# A nanobody against PaaZ, mutation by mutation

The starting design was a nanobody set against a largely loop-built surface of the bifunctional protein PaaZ from Eubacteriales. All structures and outcomes here were computed, not measured.

Target sequence: MVKSASRTITEADIVNFSALTWDHNPLHTNEEFAKTTPHGERIAHGALTFAYSVGLMNMLRRGEGTVIAYAGINVKYTAPVHPGDTIHCVCTVTDKKETKKADRGLIFQKVDVVNQNGVTVVEEECTLMVRRMPAQ

Starting nanobody: EVQLVESGGGLVQPGGSLRLSCAASGFTFDDYAMSWVRQAPGKGLEWVSYIEPGSSRINYADSVKGRFTISRDNSKNTLYLQMNSLRAEDTASYYCARFDVGLDDYDVWGQGTLVTVSS

Modelled complex:
Amino acid sequence: MVKSASRTITEADIVNFSALTWDHNPLHTNEEFAKTTPHGERIAHGALTFAYSVGLMNMLRRGEGTVIAYAGINVKYTAPVHPGDTIHCVCTVTDKKETKKADRGLIFQKVDVVNQNGVTVVEEECTLMVRRMPAQ
Amino acid sequence: EVQLVESGGGLVQPGGSLRLSCAASGFTFDDYAMSWVRQAPGKGLEWVSYIEPGSSRINYADSVKGRFTISRDNSKNTLYLQMNSLRAEDTASYYCARFDVGLDDYDVWGQGTLVTVSS
């Protein structure tokens, strides 16, 4: 089990993600609307939090091999993320498999994205294809 | 199956108290924000109260602030609404609902429990 660095999600992150992705749902973009919702303010896109977790995980990786690709990811969004929340990832390797090519393998990981209160905001099941070092 | 089941509704006099429960099953209750929403006879839905996991954020509609208290017991997978100083205008069917961040909306609802405030 390994933990990533932490990152605070800001209003600017939410604004920029909305502009980048064209996801302009009023829950993320319209504060007067968001004030009338149970959340009481804008919340981050679930997808923003997932995207930021990829960056945090990339910073964490220790070089057992170069990641070639995400072969697959299952993502479940659970609790809302508010402006000012700080997130980090908790990663557990759950399996490793050989491929037909000796220069690469598969790593299976469970990743929980967790806020400052210990609440899981995203659950991920990741399959990574990684490059192997040749035997010397 | 994901399910929410409300209970605890009934007939109560003005000024009285009542406690609603919502039993959750089929999902990791601890991880989800939850709300109570009510519908008075012949009216639309009115949001009442909201609670995030870990009870880190709690909000109330202005109409119930100071009188109603939302809480959760994650060990029992149960959401609660304590209703005090009940008024006739609190008469409604009360629903619990789970917020889905991926949908940006409430995706699972109970069938409701009727609260009638009347002399």
């Amino acid at each position: 089990m390994v933990k990533s660095a932490s990152r605070t999600i800001t209003e600017a992150d939410i604004v920029n993600f909305s502009a980048l992705t064209w996801d302009h749902n009023p829950l993320h973009t319209n504060e007067e609307f968001a004030k009338t919702t149970p959340h009481g303010e804008r919340i981050a896109h679930g997808a923003l939090t997932f995207a930021y977790s990829v960056g945090l995980m990339n910073m964490l990786r220790r070089g057992e091999g170069t990641v070639i690709a995400y072969a697959g990811i299952n993502v479940k969004y659970t609790a809302p993320v508010h402006p000012g929340d700080t997130i980090h990832c908790v990663c557990t390797v759950t399996d490793k498999k050989e491929t037909k090519k000796a220069d690469r393998g598969l790593i299976f990981q469970k990743v929980d994205v967790v806020n400052q209160n210990g609440v899981t905001v995203v659950e991920e099941e990741c399959t990574l294809m990684v490059r192997r070092m040749p035997a010397q | 199956e994901v399910q929410l089941v409300e209970s605890g509704g009934g007939l109560v006099q003005p000024g009285g108290s009542l406690r609603l429960s919502c039993a959750a099953s089929g999902f990791t209750f601890d991880d989800y924000a939850m709300s109570w929403v009510r519908q008075a006879p012949g009216k639309g839905l009115e949001w009442v109260s909201y609670i995030e996991p870990g009870s880190s954020r709690i909000n109330y509609a202005d109409s119930v602030k100071g009188r109603f208290t939302i809480s959760r017991d994650n060990s029992k997978n149960t959401l609660y609404l304590q209703m005090n100083s009940l008024r006739a205008e609190d008469t409604a069917s009360y629903y619990c609902a789970r917020f889905d961040v991926g949908l940006d909306d409430y995706d699972v609802w109970g069938q409701g429990t009727l609260v009638t405030v009347s002399s």

Numbering is sequential along each chain, not by an antibody scheme. CDR1 lay against target T78, A79 and P80, while CDR2 spanned target P38, H39, H82 and V119, with framework W47 also on P38. CDR3 reached from target Y77 across to L27 and H28.

## 1. G54→L + F99→Y + D104→Y

Binder G54 had no steady contact, and F99 lay against target H39, I43 and P80. Binder D104 touched target L27 and hydrogen-bonded to H28, but sat near the like-charged D23. Checked in silico, the variant looked like an upgrade and became the parent sequence.

L54 now covered target G118 and V119, Y99 hydrogen-bonded to target H39, and Y104 kept target L27 and H28 while adding I43. Extra packing and relief of charge repulsion probably outweighed lost contacts in CDR1 and a lost hydrogen bond from binder Y50, though no single mutation can be credited.

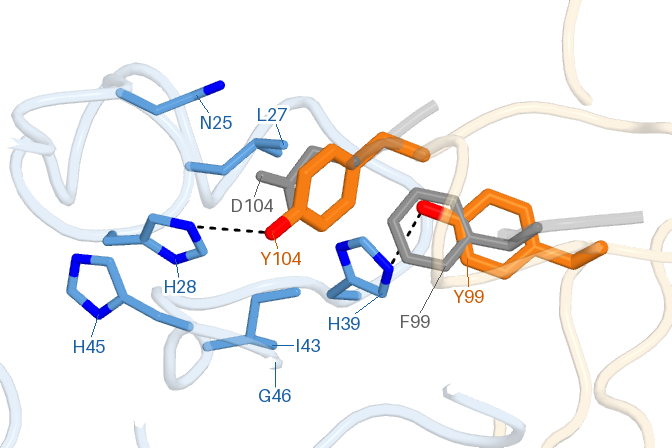
D104→Y and F99→Y near target L27, H28, H39 and I43, with old side chains gray, new ones orange and target residues blue. Dashes in these pictures mark polar contacts in a single prediction; a bond that most other predictions lack is treated as absent in the text.

## 2. G102→M + Y104→R + Y106→K

In CDR3, G102 grazed target Y77, Y106 grazed target P38, and Y104 engaged target L27, H28 and I43. With these mutations, the binder was predicted to hold far less firmly, and they were dropped. No reliable pose emerged, so losing the Y104 ring is only a possible cause.

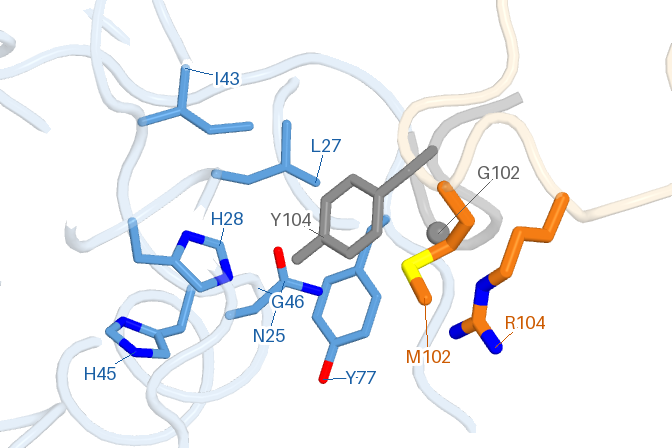
Y104→R and G102→M laid onto the parent pose, near target L27, H28 and Y77.

## 3. R57→Y

In CDR2, R57 rested on target H82 and formed a salt bridge with D85. The variant showed improved predicted binding and was carried forward.

Y57 lay against both target H39 and H82 and hydrogen-bonded to the H39 backbone, which binder N59 released. A ring contacting two histidines, tipped with a hydroxyl, was apparently worth more than the salt bridge.

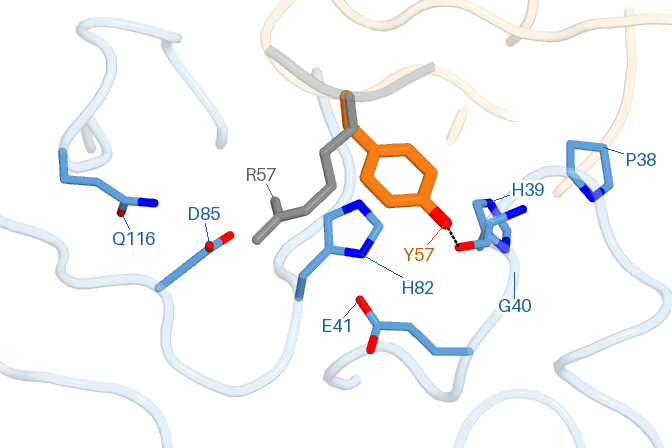
R57→Y near target H39, H82 and D85.

## 4. Y32→Q + Y50→F + Y57→S

In the parent, Y32 hydrogen-bonded to target K76, Y50 touched target P38 and H39, and Y57 bridged target H39 and H82. In silico this looked like a downgrade, so the parent stayed.

Q32 had no steady partner, F50 kept only target P38, and S57 just brushed target H82. Binder N59 regained its bond to the target H39 backbone, but that probably could not replace the ring at 57.

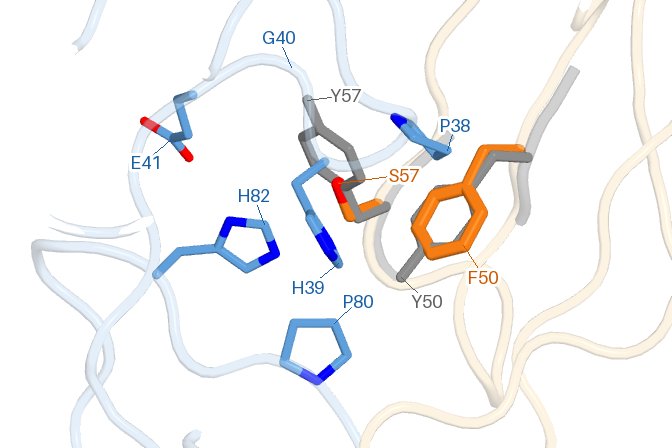
Y50→F and Y57→S near target P38, H39 and H82.

## 5. Y32→H + A33→P + L103→S

Of these binder residues, only Y32 had a steady contact, its bond to target K76. The modelled variant held the target more firmly and became the parent sequence.

P33 lightly touched target T78 and P80, while H32 and S103 made no lasting contact. The contacts do not explain the gain, although proline may have stiffened CDR1.

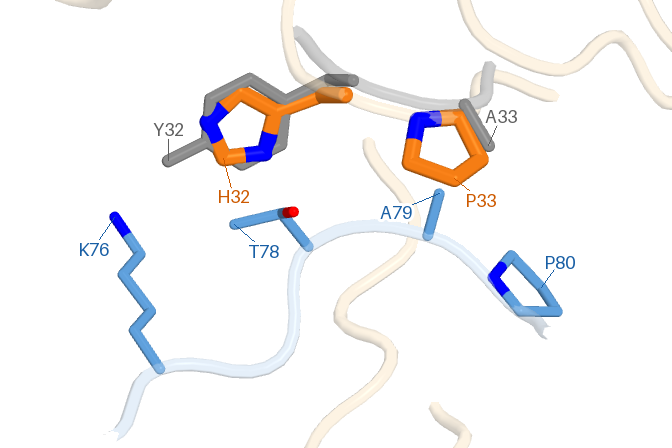
A33→P and Y32→H near target K76, T78 and P80.

## 6. H32→E + S56→T + Y57→R

Binder H32 had no steady partner, S56 touched target N117, and Y57 engaged target H39 and H82. The variant showed reduced predicted binding and was set aside.

T56 kept target N117, and R57 restored the salt bridge to target D85 but gave up H39. Binder E52 and L54 also lost some packing. The result fits the earlier preference for tyrosine over arginine at 57.

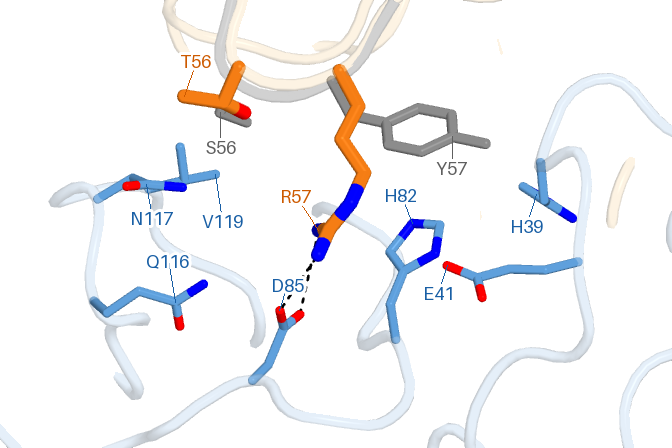
Y57→R and S56→T near target H39, H82, D85 and N117.

## 7. Y50→W + S56→R + Y57→T

These CDR2 residues together covered target P38, H39, H82 and N117. The computed result was a large downgrade, and the parent was retained. With no dependable pose, crowding by the larger residues and loss of the Y57 ring remain guesses.

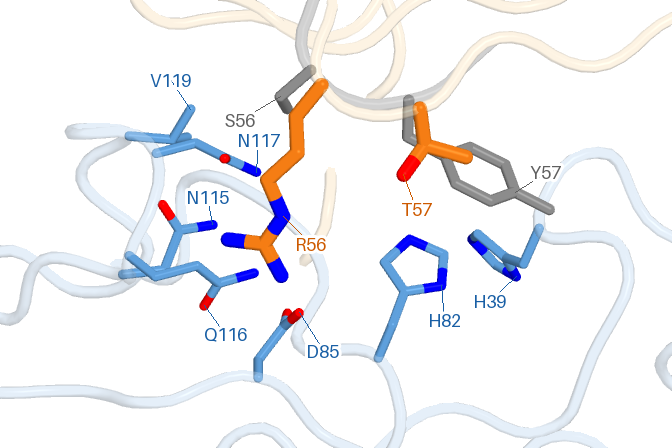
Y57→T and S56→R laid onto the parent pose, near target H39, H82 and N117.

## 8. D31→S + Y99→R + Y104→W

Binder D31 sat near the like-charged target E123, while Y99 and Y104 hydrogen-bonded to target H39 and H28, respectively. The variant was predicted to grip far less firmly and was discarded.

It could not be placed with confidence. Replacing both CDR3 tyrosines plausibly cost more than any charge relief returned.

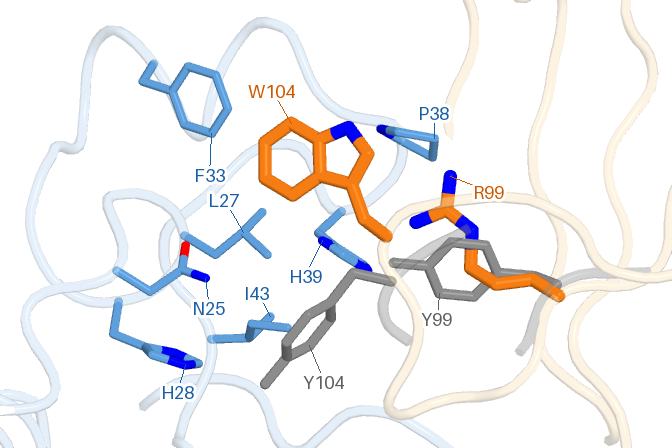
Y104→W and Y99→R laid onto the parent pose, near target L27, H28 and H39.

## 9. S56→Y + Y57→L

Binder S56 lay on target N117, and Y57 on target H39 and H82. The variant showed sharply reduced computed binding and was not kept.

Y56 still touched target N117, but L57 reached only target H82, and binder L54 slipped off target G118. Leucine's hydrophobicity seemed a poor substitute for a ring and hydroxyl, though bulk at 56 may have contributed.

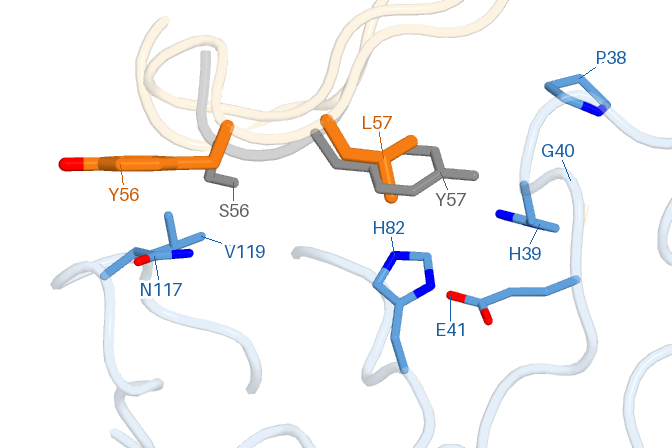
Y57→L and S56→Y near target H39, H82 and N117.

## 10. E52→D + N59→R + Y99→F

Each original residue made a hydrogen bond: E52 to target H82, N59 to the target P38 backbone, and Y99 to target H39. In silico this looked like a major downgrade, leaving the parent in place.

No trustworthy pose resulted. Two mutations look conservative, but shortening an acid or deleting a hydroxyl can break a hydrogen bond, so all three bonds may have gone.

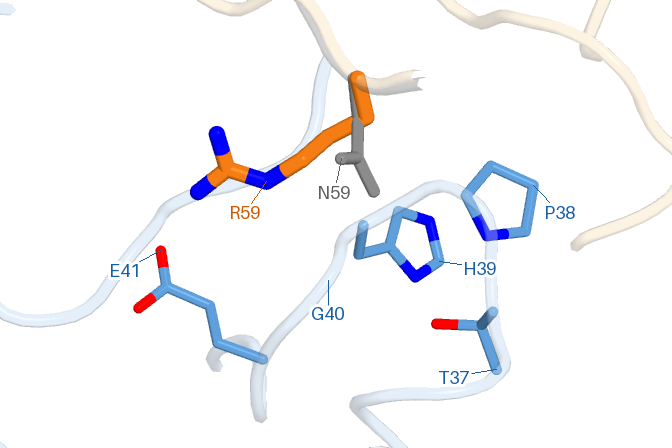
N59→R laid onto the parent pose, near target P38, H39 and G40.

## 11. F29→V + Y50→F

In CDR1, F29 had no steady target contact, while Y50 in CDR2 rested on target P38 and H39. With this pair, the binder held more firmly in the prediction, and the variant became the parent sequence.

F50 kept both contacts, V29 made none, and binder D31 no longer sat close to target E123. The hydroxyl at 50 appeared dispensable, and a CDR1 shift may have eased repulsion. Y50→F also appeared in the unsuccessful variant 4, and neither mutation was tested alone.

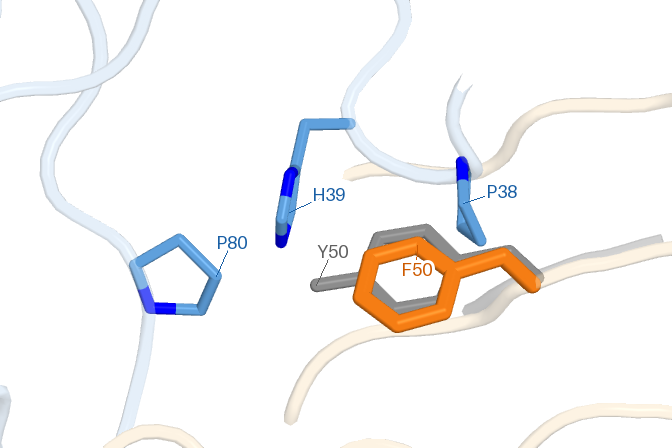
Y50→F near target P38, H39 and P80.

## 12. E52→I + P53→F + Y104→I

Binder E52 touched target P80 and bonded to H82, P53 lay on target V119, and Y104 engaged target L27, H28 and I43. Predicted binding fell steeply, and the parent stood.

There was no reliable pose to inspect, but isoleucine side chains cannot hydrogen-bond to either histidine, which may account for the drop.

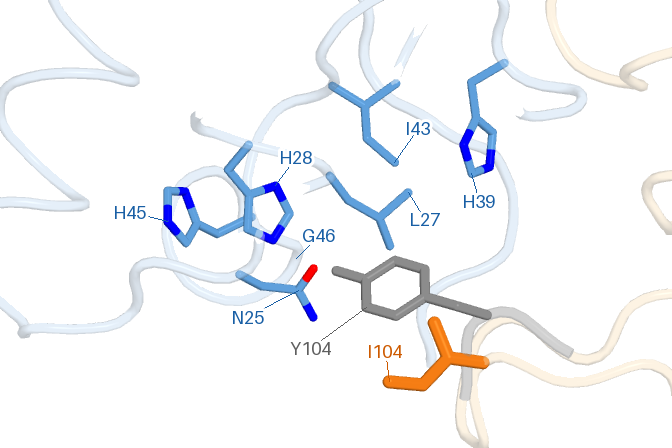
Y104→I laid onto the parent pose, near target L27, H28 and I43.

## 13. E52→N + S56→Y + Y99→T

Binder E52 and Y99 bonded to target H82 and H39, and S56 touched target N117. Checked computationally, this was a severe downgrade and was dropped.

Its placement was uncertain. The shorter side chains at 52 and 99, though polar, may have fallen short of the histidines.

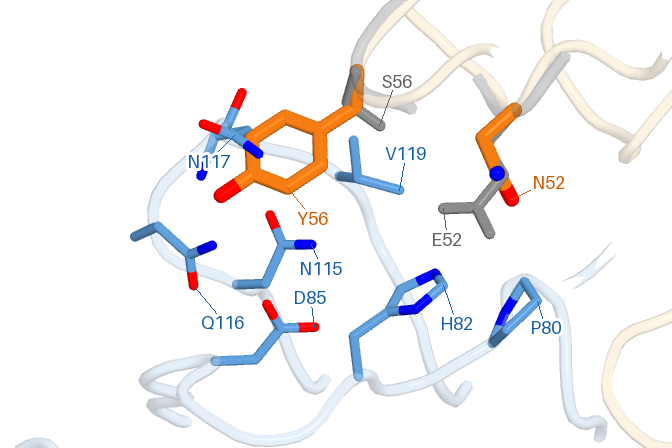
E52→N and S56→Y laid onto the parent pose, near target P80, H82 and N117.

## 14. E52→L + S56→N

Binder E52 met target P80 and H82, with S56 nearby on target N117. The modelled hold was far weaker, so the parent was unchanged.

Again no convincing pose formed. Losing the glutamate's hydrogen bond is a reasonable suspect, although E52 was never mutated alone.

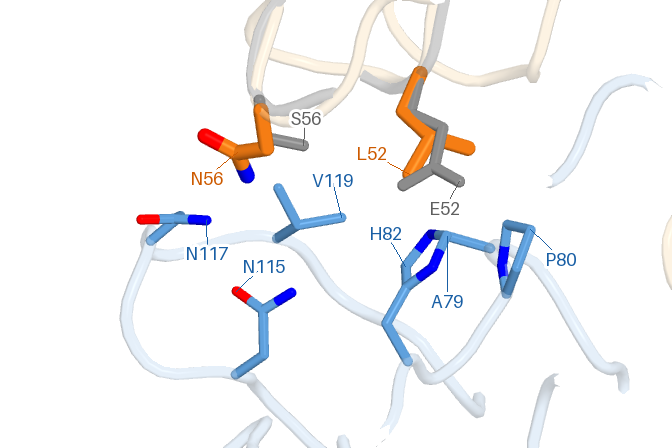
E52→L and S56→N laid onto the parent pose, near target P80, H82 and N117.

## 15. L54→A + Y57→H + Y99→D

Binder L54 covered target G118 and V119, while Y57 and Y99 converged on target H39. The variant showed greatly reduced predicted binding and was set aside.

A54 only skimmed target N117 and V119, H57 kept just target H82, and D99 had no steady contact. Binder Y104 also lost target I43. The smaller residues apparently loosened several patches at once.

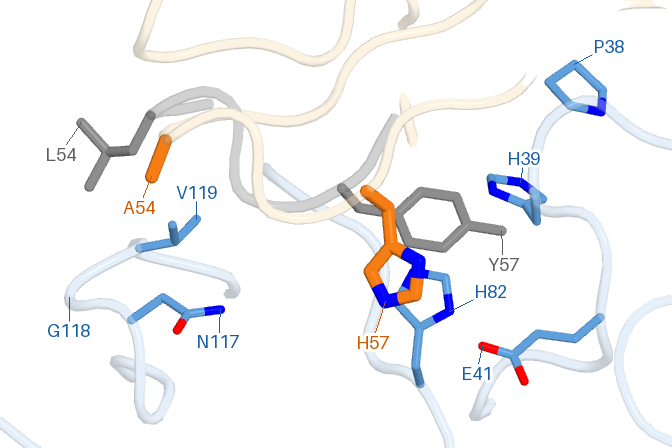
Y57→H and L54→A near target H39, H82, G118 and V119.

## 16. L54→D + Y57→F + V101→R

Binder L54 sat on target G118 and V119, Y57 bonded to the target H39 backbone, and V101 lay along target Y77, T78 and A79. In silico this looked like a large downgrade, and it was not adopted.

No pose was dependable. Putting charges into two nonpolar contacts and removing the Y57 hydroxyl could each have hurt.

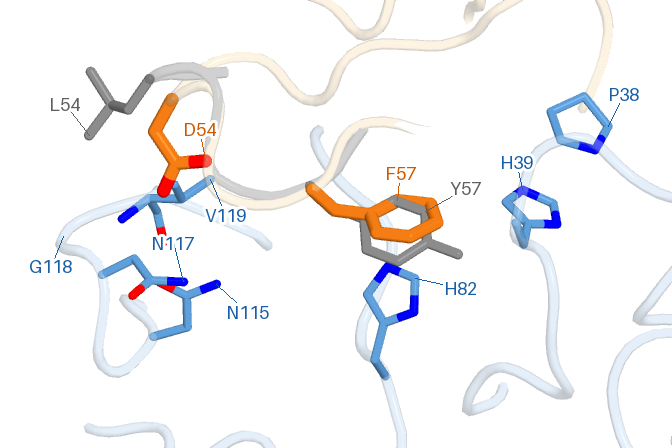
Y57→F and L54→D laid onto the parent pose, near target H39, H82 and V119.

## The resulting design

The best design was variant 11, predicted to bind far better than the start, with a confidently modelled interface. It carried F29→V + Y32→H + A33→P + Y50→F + G54→L + R57→Y + F99→Y + L103→S + D104→Y.

Final nanobody: EVQLVESGGGLVQPGGSLRLSCAASGFTVDDHPMSWVRQAPGKGLEWVSFIEPLSSYINYADSVKGRFTISRDNSKNTLYLQMNSLRAEDTASYYCARYDVGSYDYDVWGQGTLVTVSS

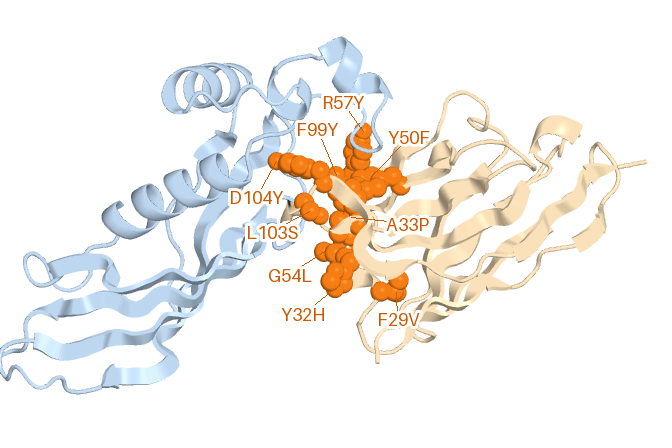
The whole final complex, with the target pale blue, the binder pale orange and side chains that differ from the start as orange spheres.

## What this target wants

The predictions favored side chains that both pack and hydrogen-bond around the target's histidines: binder Y57 at target H39 and H82, Y99 at target H39, Y104 at target H28 beside L27 and I43, and E52 at target H82 beside P80. Only tyrosine at 57 was tested in isolation, so the other preferences are inferred from combinations.

Around these, the models favored nonpolar packing, with binder W47 and F50 on target P38, P53 and L54 on target V119, and V101 along target Y77 to A79. Small polar residues stayed at binder 56 and 59, with serine against target N117 and asparagine bonded to the target P38 backbone.

The predictions argued against shortening binder E52 or making it hydrophobic, enlarging S56, stripping the ring or hydroxyl from the three tyrosines, and placing charge at binder 54, 57, 99, 101 or 104, even where a salt bridge was available.